Nanobody mutations against a DUF1540 domain-containing protein

The target was a DUF1540 domain-containing protein from Bacillota.

Target sequence, possibly a single domain: MTKLNCCVESCAFNKSECCCLNNIEVGGHKAEAPTNTCCQSFEEKSEAFTNDAMEPEMHLEVACEAKNCVYNSQGMCDAEHIDIAGISASAIGETLCATFHCE

Starting nanobody, numbered sequentially along the chain: QVQLQESGGGLVQAGGSLRLSCAVSGSIFSLLYLGWYRQAPGKQREFVASISIKSFPNYRDSVKGRFTISRDNAKNTVYLQMNSLKPEDTAVYYCNALFVSSSSPPIVTEYWGQGTQVTVSS

Modelled complex:
Amino acid sequence: MTKLNCCVESCAFNKSECCCLNNIEVGGHKAEAPTNTCCQSFEEKSEAFTNDAMEPEMHLEVACEAKNCVYNSQGMCDAEHIDIAGISASAIGETLCATFHCE
Amino acid sequence: QVQLQESGGGLVQAGGSLRLSCAVSGSIFSLLYLGWYRQAPGKQREFVASISIKSFPNYRDSVKGRFTISRDNAKNTVYLQMNSLKPEDTAVYYCNALFVSSSSPPIVTEYWGQGTQVTVSS
Repeated sequence: MTKLNCCVESCAFNKSECCCLNNIEVGGHKAEAPTNTCCQSFEEKSEAFTNDAMEPEMHLEVACEAKNCVYNSQGMCDAEHIDIAGISASAIGETLCATFHCE
Repeated sequence: QVQLQESGGGLVQAGGSLRLSCAVSGSIFSLLYLGWYRQAPGKQREFVASISIKSFPNYRDSVKGRFTISRDNAKNTVYLQMNSLKPEDTAVYYCNALFVSSSSPPIVTEYWGQGTQVTVSS
């Protein structure tokens, strides 16, 4: 379980800088920098999809494709804290894991 | 323009301590993801510790429990307190900053200092 701070205010699952999902997936199979990563679980807010009835999670499971990351353990993140950035992202590719560090 | 200046390196005996400082110029310090990397001769630069814009730290496993990263937004400075130093900690230590703009798409900029030498004798 990893503590998540999510700066992506445009994400439908973002509530109080936390995530309402129990798990997320971080992309970036060949990432060498944070900009090569993304939150694959991102969905843009819309009037058809709100999170009013959802509860945010402080800790969640993070699956991660970025095998180069120092915190990647067999496709899962073992960092104690991660930050997802891209405050005004309108697509998955405009998000990033700001905690990524190349091994 | 953001510039990073490390200080606090030096020669220390094994088991000793050092505190590295990195002074960051410019007005955006509180918006920076900050960290420390190190590079020993003949090796690739490796991650040591990072601290988020919310002051959450992360560490490389080999330094966890011995090193502490912290930030002081009032002084525009990030610190690395290094305790129980070992000869394998000998390296040039680099301060690093990551800025992620609020635009869509975000502009991501990475900043590096010039490095400070840490030498741990046995």

All structures and binding effects here are computed predictions, and experiments might show something different.

Round 1. Leu98His, in the binder's CDR3, was predicted to be very harmful compared with the starting design. Leu98 had rested against target Pro34 and Ala98, and the variant could not be placed reliably on the target. A polar imidazole was probably a poor substitute for leucine on this small nonpolar patch.

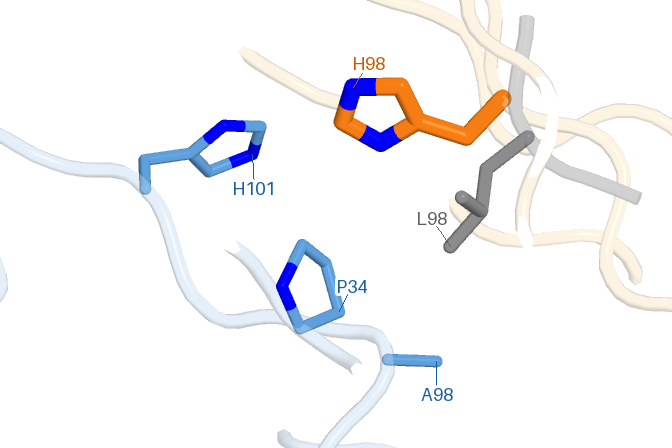
Leu98His beside target Pro34, Ala98 and His101, with the old side chain gray, the new one orange and target residues blue. Only one of the repeated predictions is pictured each time, with dashes for its possible hydrogen bonds; a bond that most other predictions lack is treated as absent in the text.

Round 2. Ser102Trp + Ser104Asn + Val108Asp, all in CDR3, came out far behind the starting design in the prediction. Ser102 had hydrogen-bonded through its backbone to target Ser88, Ser104 had bonded to target Ser88 and Glu94, and Val108 had touched target Thr35. No dependable binding geometry emerged, so the effects of added bulk and added charge could not be separated.

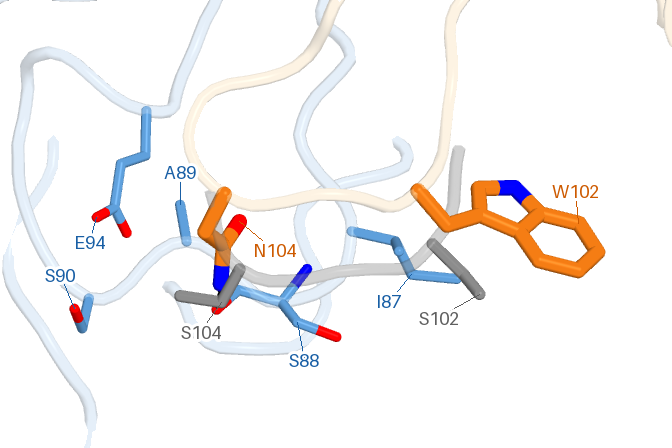
Ser104Asn and Ser102Trp near target Ile87, Ser88, Ser90 and Glu94.

Round 3. Ile53Val + Ser102Gln + Pro106Lys was expected to hurt badly. Ile53 in CDR2 had only grazed target Cys7 and Asp83, while Ser102 and Pro106 in CDR3 had met target Ser88 and Glu94, respectively. Losing proline may have loosened the loop, but the modelled complex was too uncertain to single out any mutation.

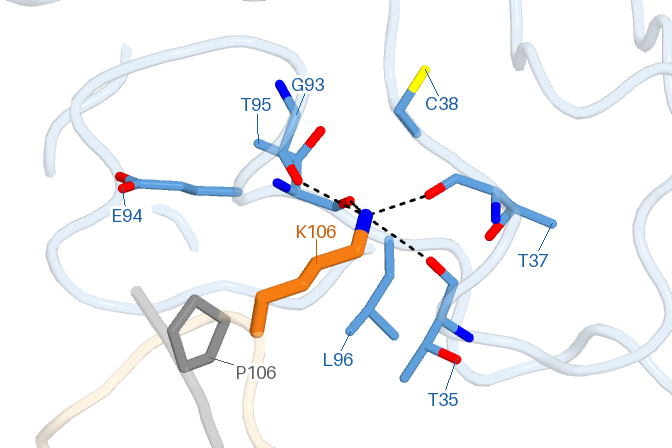
Pro106Lys near target Thr35, Glu94 and Leu96.

Round 4. Tyr33Trp + Val100Met + Ser102Phe was predicted to destabilize the complex severely. Tyr33 in CDR1 had lain against target Asp83 and Ala98, Val100 against target Ala85 and Leu96, and Ser102 beside target Ser88. All three replacements were larger and may have crowded the interface, although there was no trustworthy structure in which to check this.

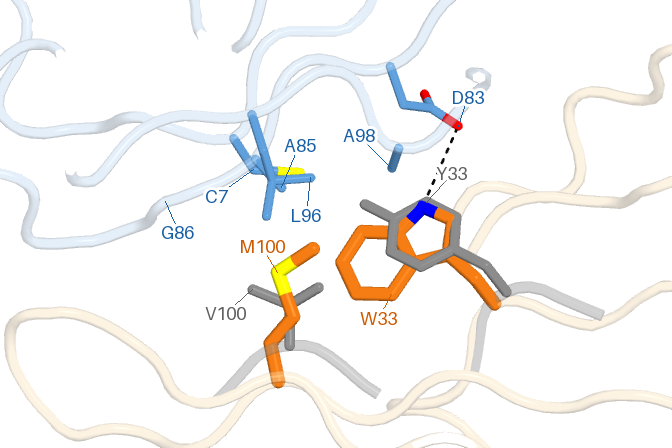
Tyr33Trp and Val100Met with target Asp83, Ala85, Leu96 and Ala98.

Round 5. Leu98Phe + Val100Ile + Ser104Gly was far inferior by the score. It enlarged the CDR3 side chains facing target Pro34, Ala98, Ala85 and Leu96, and removed the hydroxyl that had bonded to target Ser88 and Glu94. The binder found no convincing position, and either poorer packing or a more flexible loop could have contributed.

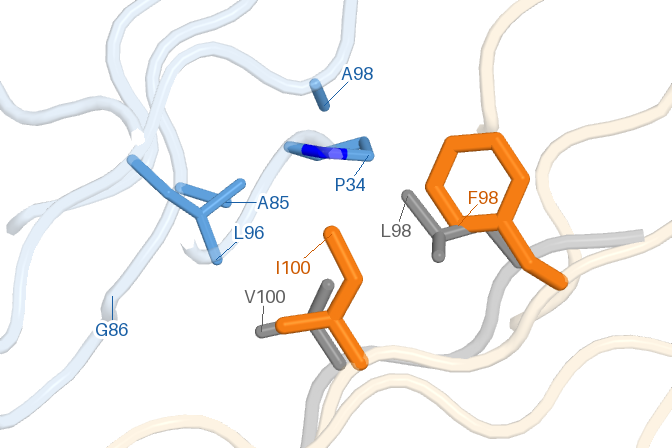
Val100Ile and Leu98Phe with target Pro34, Ala85, Leu96 and Ala98.

Round 6. Ser104Asn alone came out behind in the prediction. Asparagine kept the hydrogen bonds to target Glu94 and the target Ser88 backbone, but leaned on Glu94 instead of Ser88. Elsewhere, binder Pro106 reached target Leu96, while binder Ser50 lost target His101 and binder Leu98 lost target Ala98. The longer side chain may have preserved its own bonds by shifting the rest of the binder.

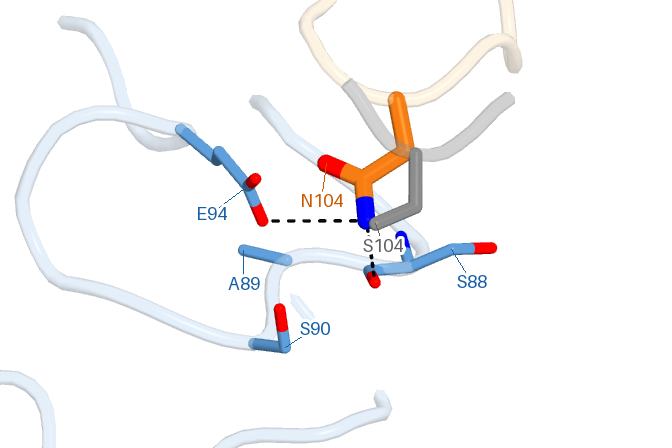
Ser104Asn with target Ser88, Ala89, Ser90 and Glu94.

Round 7. Ser50Ala + Ser104Asp + Pro106Gln was predicted to be very harmful, leaving the starting design as the running best. Alanine removed the CDR2 hydroxyl that had bonded to target His101, and both CDR3 mutations replaced residues touching target Glu94. Repulsion between the new aspartate and that glutamate was plausible, but the new contacts could not be established.

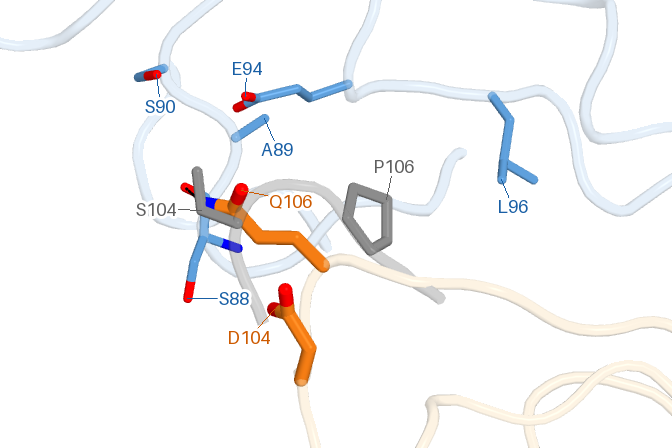
Pro106Gln and Ser104Asp near target Ser88, Glu94 and Leu96.

Round 8. Phe56Gln + Tyr59Arg + Ser103Lys came out ahead in the prediction and became the running best. In CDR2, Gln56 kept phenylalanine's contact with target His81 but not with target Lys3, and Arg59 only brushed target Tyr71, as tyrosine had. In CDR3, Ser103 had skimmed target Ser88, whereas Lys103 had no lasting partner. Binder Arg60 gained contact with target Val70, and binder Ser50 lost its hydrogen bond to target His101. Extra positive charge may have suited this acidic target, but no single mutation could be credited.

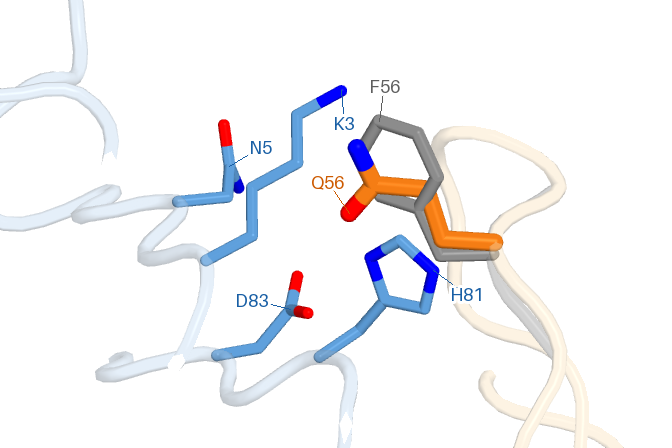
Phe56Gln with target Lys3, Asn5, His81 and Asp83.

Round 9. Pro106Ile was expected to hurt greatly relative to the new running best. Isoleucine still touched target Glu94 and also reached target Gly86. Nearby, binder Pro105 came away from target Glu94, and binder Ser104 exchanged its packing against target Ser88 for a backbone hydrogen bond. Proline probably mattered for shaping the CDR3 tip, a role that extra nonpolar surface did not replace.

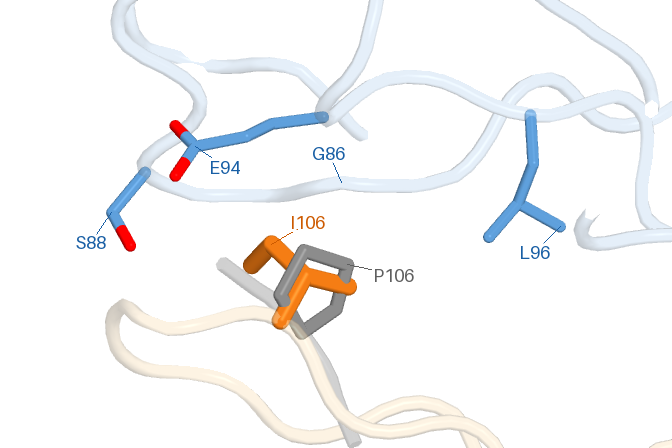
Pro106Ile with target Gly86, Ser88, Glu94 and Leu96.

Round 10. By the score, Tyr33Leu was far inferior. Leucine kept contact with target Asp83 but no longer reached target Ala98. Binder Leu98 also lost target Pro34 and Ala98, and binder Arg60 lost target Val70. New contacts with target Glu80 and Leu96 did not compensate, suggesting that the CDR1 ring helped seat the neighbouring part of CDR3.

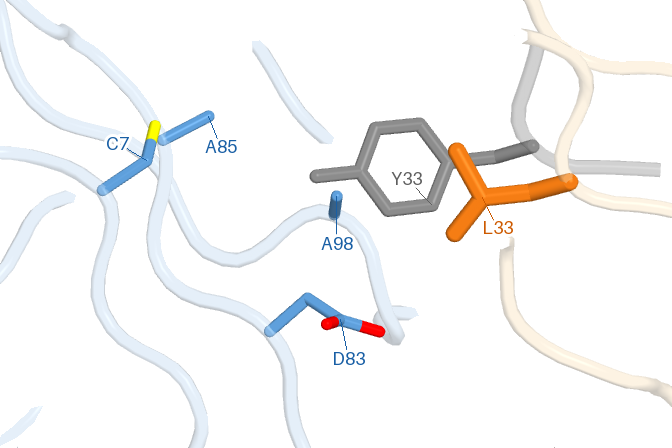
Tyr33Leu with target Cys7, Asp83, Ala85 and Ala98.

Round 11. Gln56Asp was predicted to be helpful and was carried forward in the running best. Like glutamine, the CDR2 aspartate lay against target His81, but it also brought a negative charge close to target Asp83, which would ordinarily be unfavorable. The gain belonged to this mutation alone, yet the contacts did not explain it.

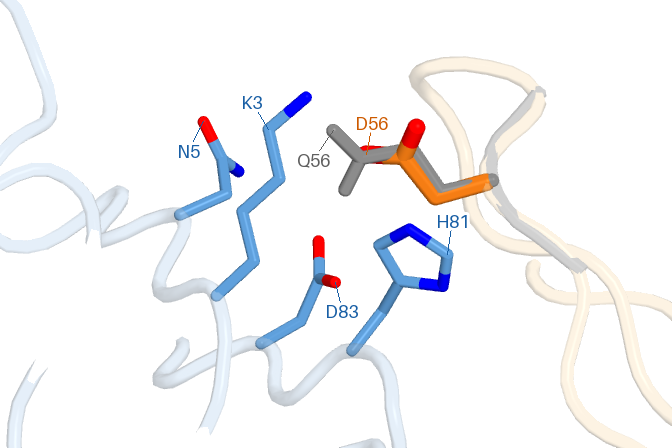
Gln56Asp with target Lys3, Asn5, His81 and Asp83.

Round 12. Pro57Ile + Ser102Tyr + Pro105Tyr was predicted to destabilize the complex strongly. The backbones of Pro57 in CDR2 and Ser102 in CDR3 had bonded to target His81 and Ser88, respectively, and Pro105 had rested on target Glu94. Removing two prolines while adding bulk may have distorted both loops, though the variant's placement remained unresolved.

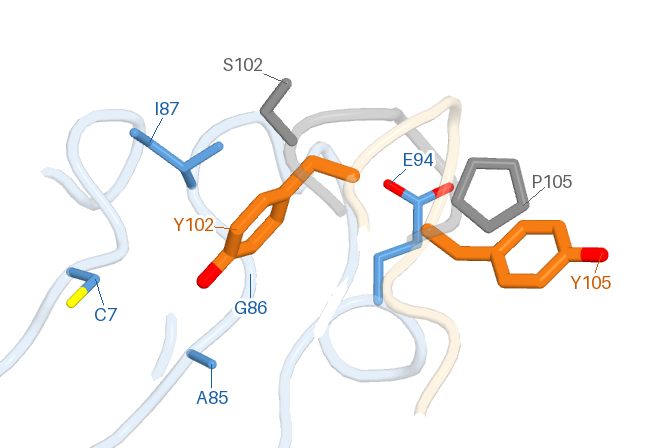
Ser102Tyr and Pro105Tyr near target Ala85, Gly86, Ile87 and Glu94.

Round 13. Ser50Asn + Lys54Leu + Pro106His fell far behind in the prediction. Lys54 in CDR2 had touched target Asn5 and formed a salt bridge with target Glu17, which leucine could not make. The other mutations altered residues facing target His101 and Glu94. Without a reliable complex, the lost charge pair and the lost proline both remained possible causes.

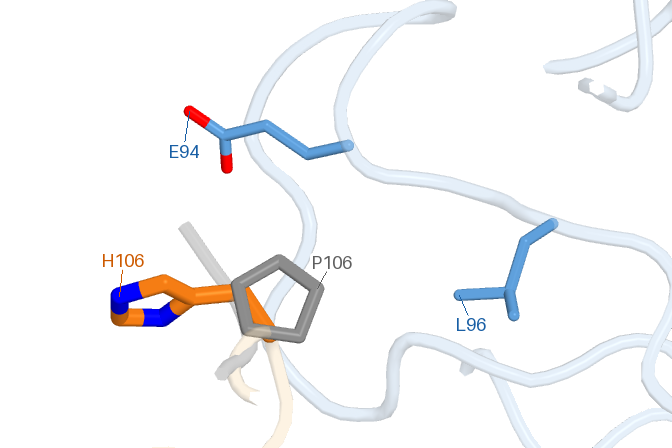
Pro106His near target Glu94 and Leu96, with the variant overlaid on the earlier design's pose.

Round 14. Ser50Gly + Val100Ile + Ser104Pro was inferior by the score. Gly50 lost target His101, Ile100 added target Ala98 to valine's contacts, and Pro104 touched target Ser88 and Glu94 without serine's hydrogen bonds. Binder Leu98 left target Pro34 and Ala98, and binder Ser102 lost its bond to target Ser88. These losses apparently outweighed gains that included a hydrogen bond from binder Tyr33 to target Asp83 and a salt bridge from binder Arg59 to target Glu80.

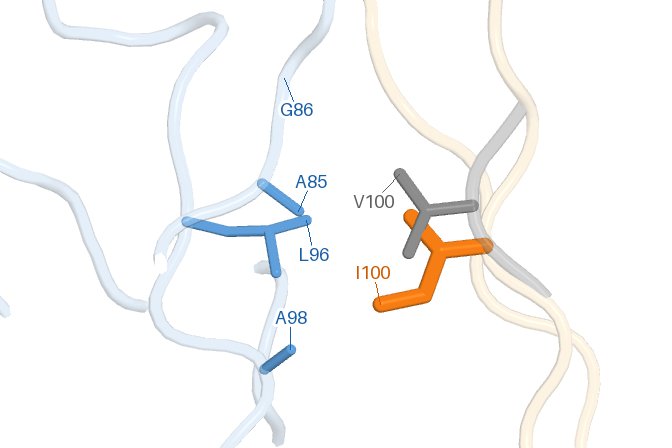
Val100Ile with target Ala85, Gly86, Leu96 and Ala98.

Round 15. Lys54Arg + Asp56Asn + Pro105Tyr was expected to hurt severely. The CDR2 mutations were chemically modest, keeping a positive charge at the position facing target Glu17 and neutralizing the one beside target His81. Tyrosine was a larger departure from the proline on target Glu94, but no credible arrangement emerged to show which change mattered.

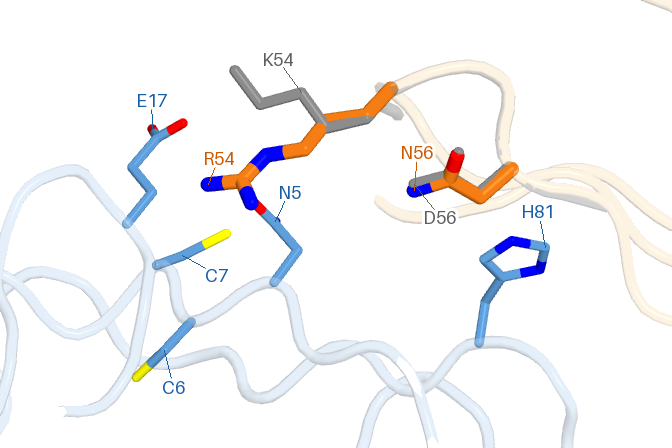
Asp56Asn and Lys54Arg near target Asn5, Glu17 and His81, with the variant overlaid on the earlier design's pose.

Round 16. Tyr33His was predicted to be very harmful. Histidine still met target Asp83 and Ala98, but binder Ser50 separated from target His101 and binder Ser102 lost its backbone bond to target Ser88. The local contacts did not account for so large a drop. Together with Tyr33Leu, the result suggested that this site favored tyrosine's particular size and shape.

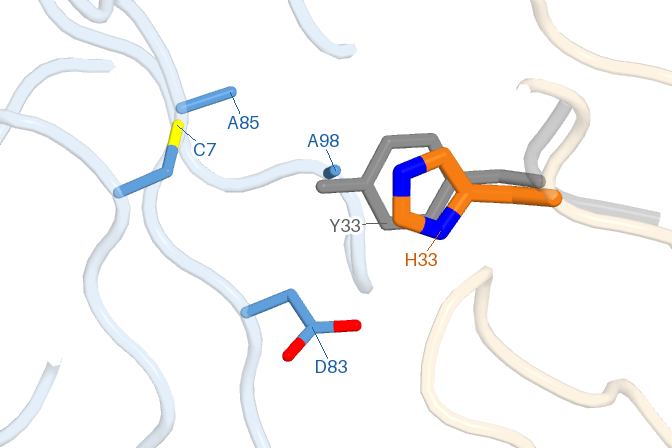
Tyr33His with target Cys7, Asp83, Ala85 and Ala98.

Round 17. Tyr33Leu + Leu98Ile + Pro105Leu came out far behind in the prediction. It changed both binder residues that had covered target Ala98, along with a proline facing target Glu94, and the binding mode was left uncertain. Tyr33Leu had already done badly alone, so little could be inferred about the other two mutations.

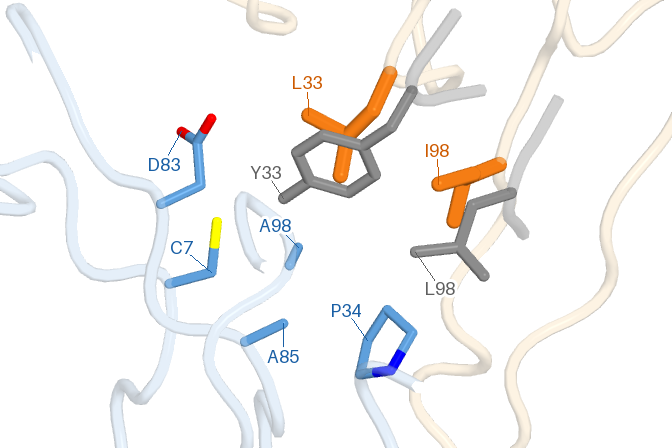
Tyr33Leu and Leu98Ile with target Pro34, Asp83, Ala85 and Ala98.

Round 18. Pro105Val was predicted to destabilize the complex greatly. Valine kept the contact with target Glu94, and interactions appeared elsewhere with target Asp83, Glu80 and Leu96. However, binder Tyr37 and Ser50 no longer packed against target His101, and binder Leu98 lost target Pro34. Such distant changes suggested that proline's hold on the loop affected how the whole binder sat.

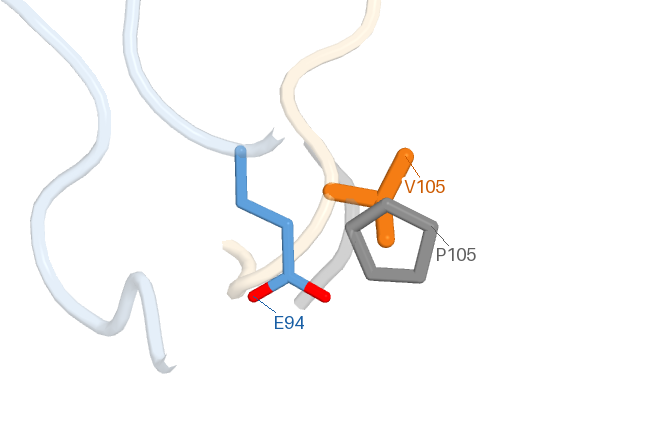
Pro105Val beside target Glu94.

The best design overall came from round 11 and carried Phe56Asp + Tyr59Arg + Ser103Lys. It came out far ahead of the starting design in the prediction, with moderate confidence in its modelled interface.

Final sequence: QVQLQESGGGLVQAGGSLRLSCAVSGSIFSLLYLGWYRQAPGKQREFVASISIKSDPNRRDSVKGRFTISRDNAKNTVYLQMNSLKPEDTAVYYCNALFVSSKSPPIVTEYWGQGTQVTVSS

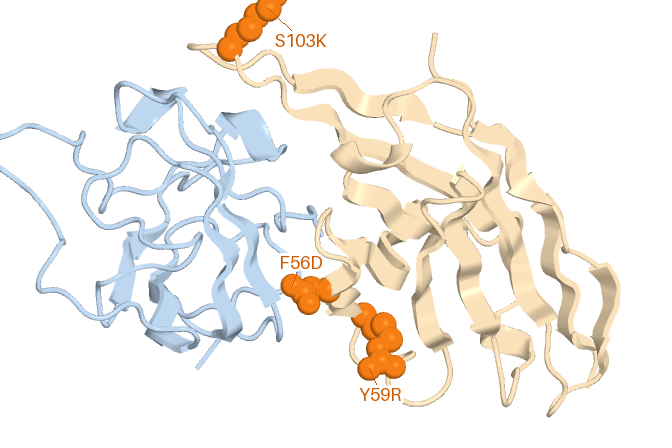
The whole final complex, with the target pale blue, the binder pale orange and side chains that differ from the start as orange spheres.

The predictions favored a binder with Tyr33 over target Asp83 and Ala98, and with aliphatic side chains beside it: Leu98 on target Pro34 and Ala98, and Val100 on target Ala85 and Leu96. At the CDR3 tip, they favored small Ser102 and Ser104 bonding to target Ser88, followed by rigid Pro105 and Pro106 against target Glu94. The framework contributed aromatic Tyr37 and Phe47 around target His101, and Arg60 paired with target Glu103, although none of these was varied. In CDR2, Ser50 touched target His101, positive Lys54 paired with target Glu17, and Pro57 and Asn58 hydrogen-bonded to target His81.

The predicted gains came from aspartate at binder position 56 and from an earlier combination that added positive charge at positions 59 and 103, which made little contact. The predictions argued against leucine or histidine at binder position 33, histidine at 98, asparagine at 104 and the loss of either CDR3 proline. Larger residues at 100 and 102 also fared poorly, but only appeared alongside other mutations. Overall, the predictions favored keeping the existing fit of CDR1 and CDR3 while adjusting the polar residues around it.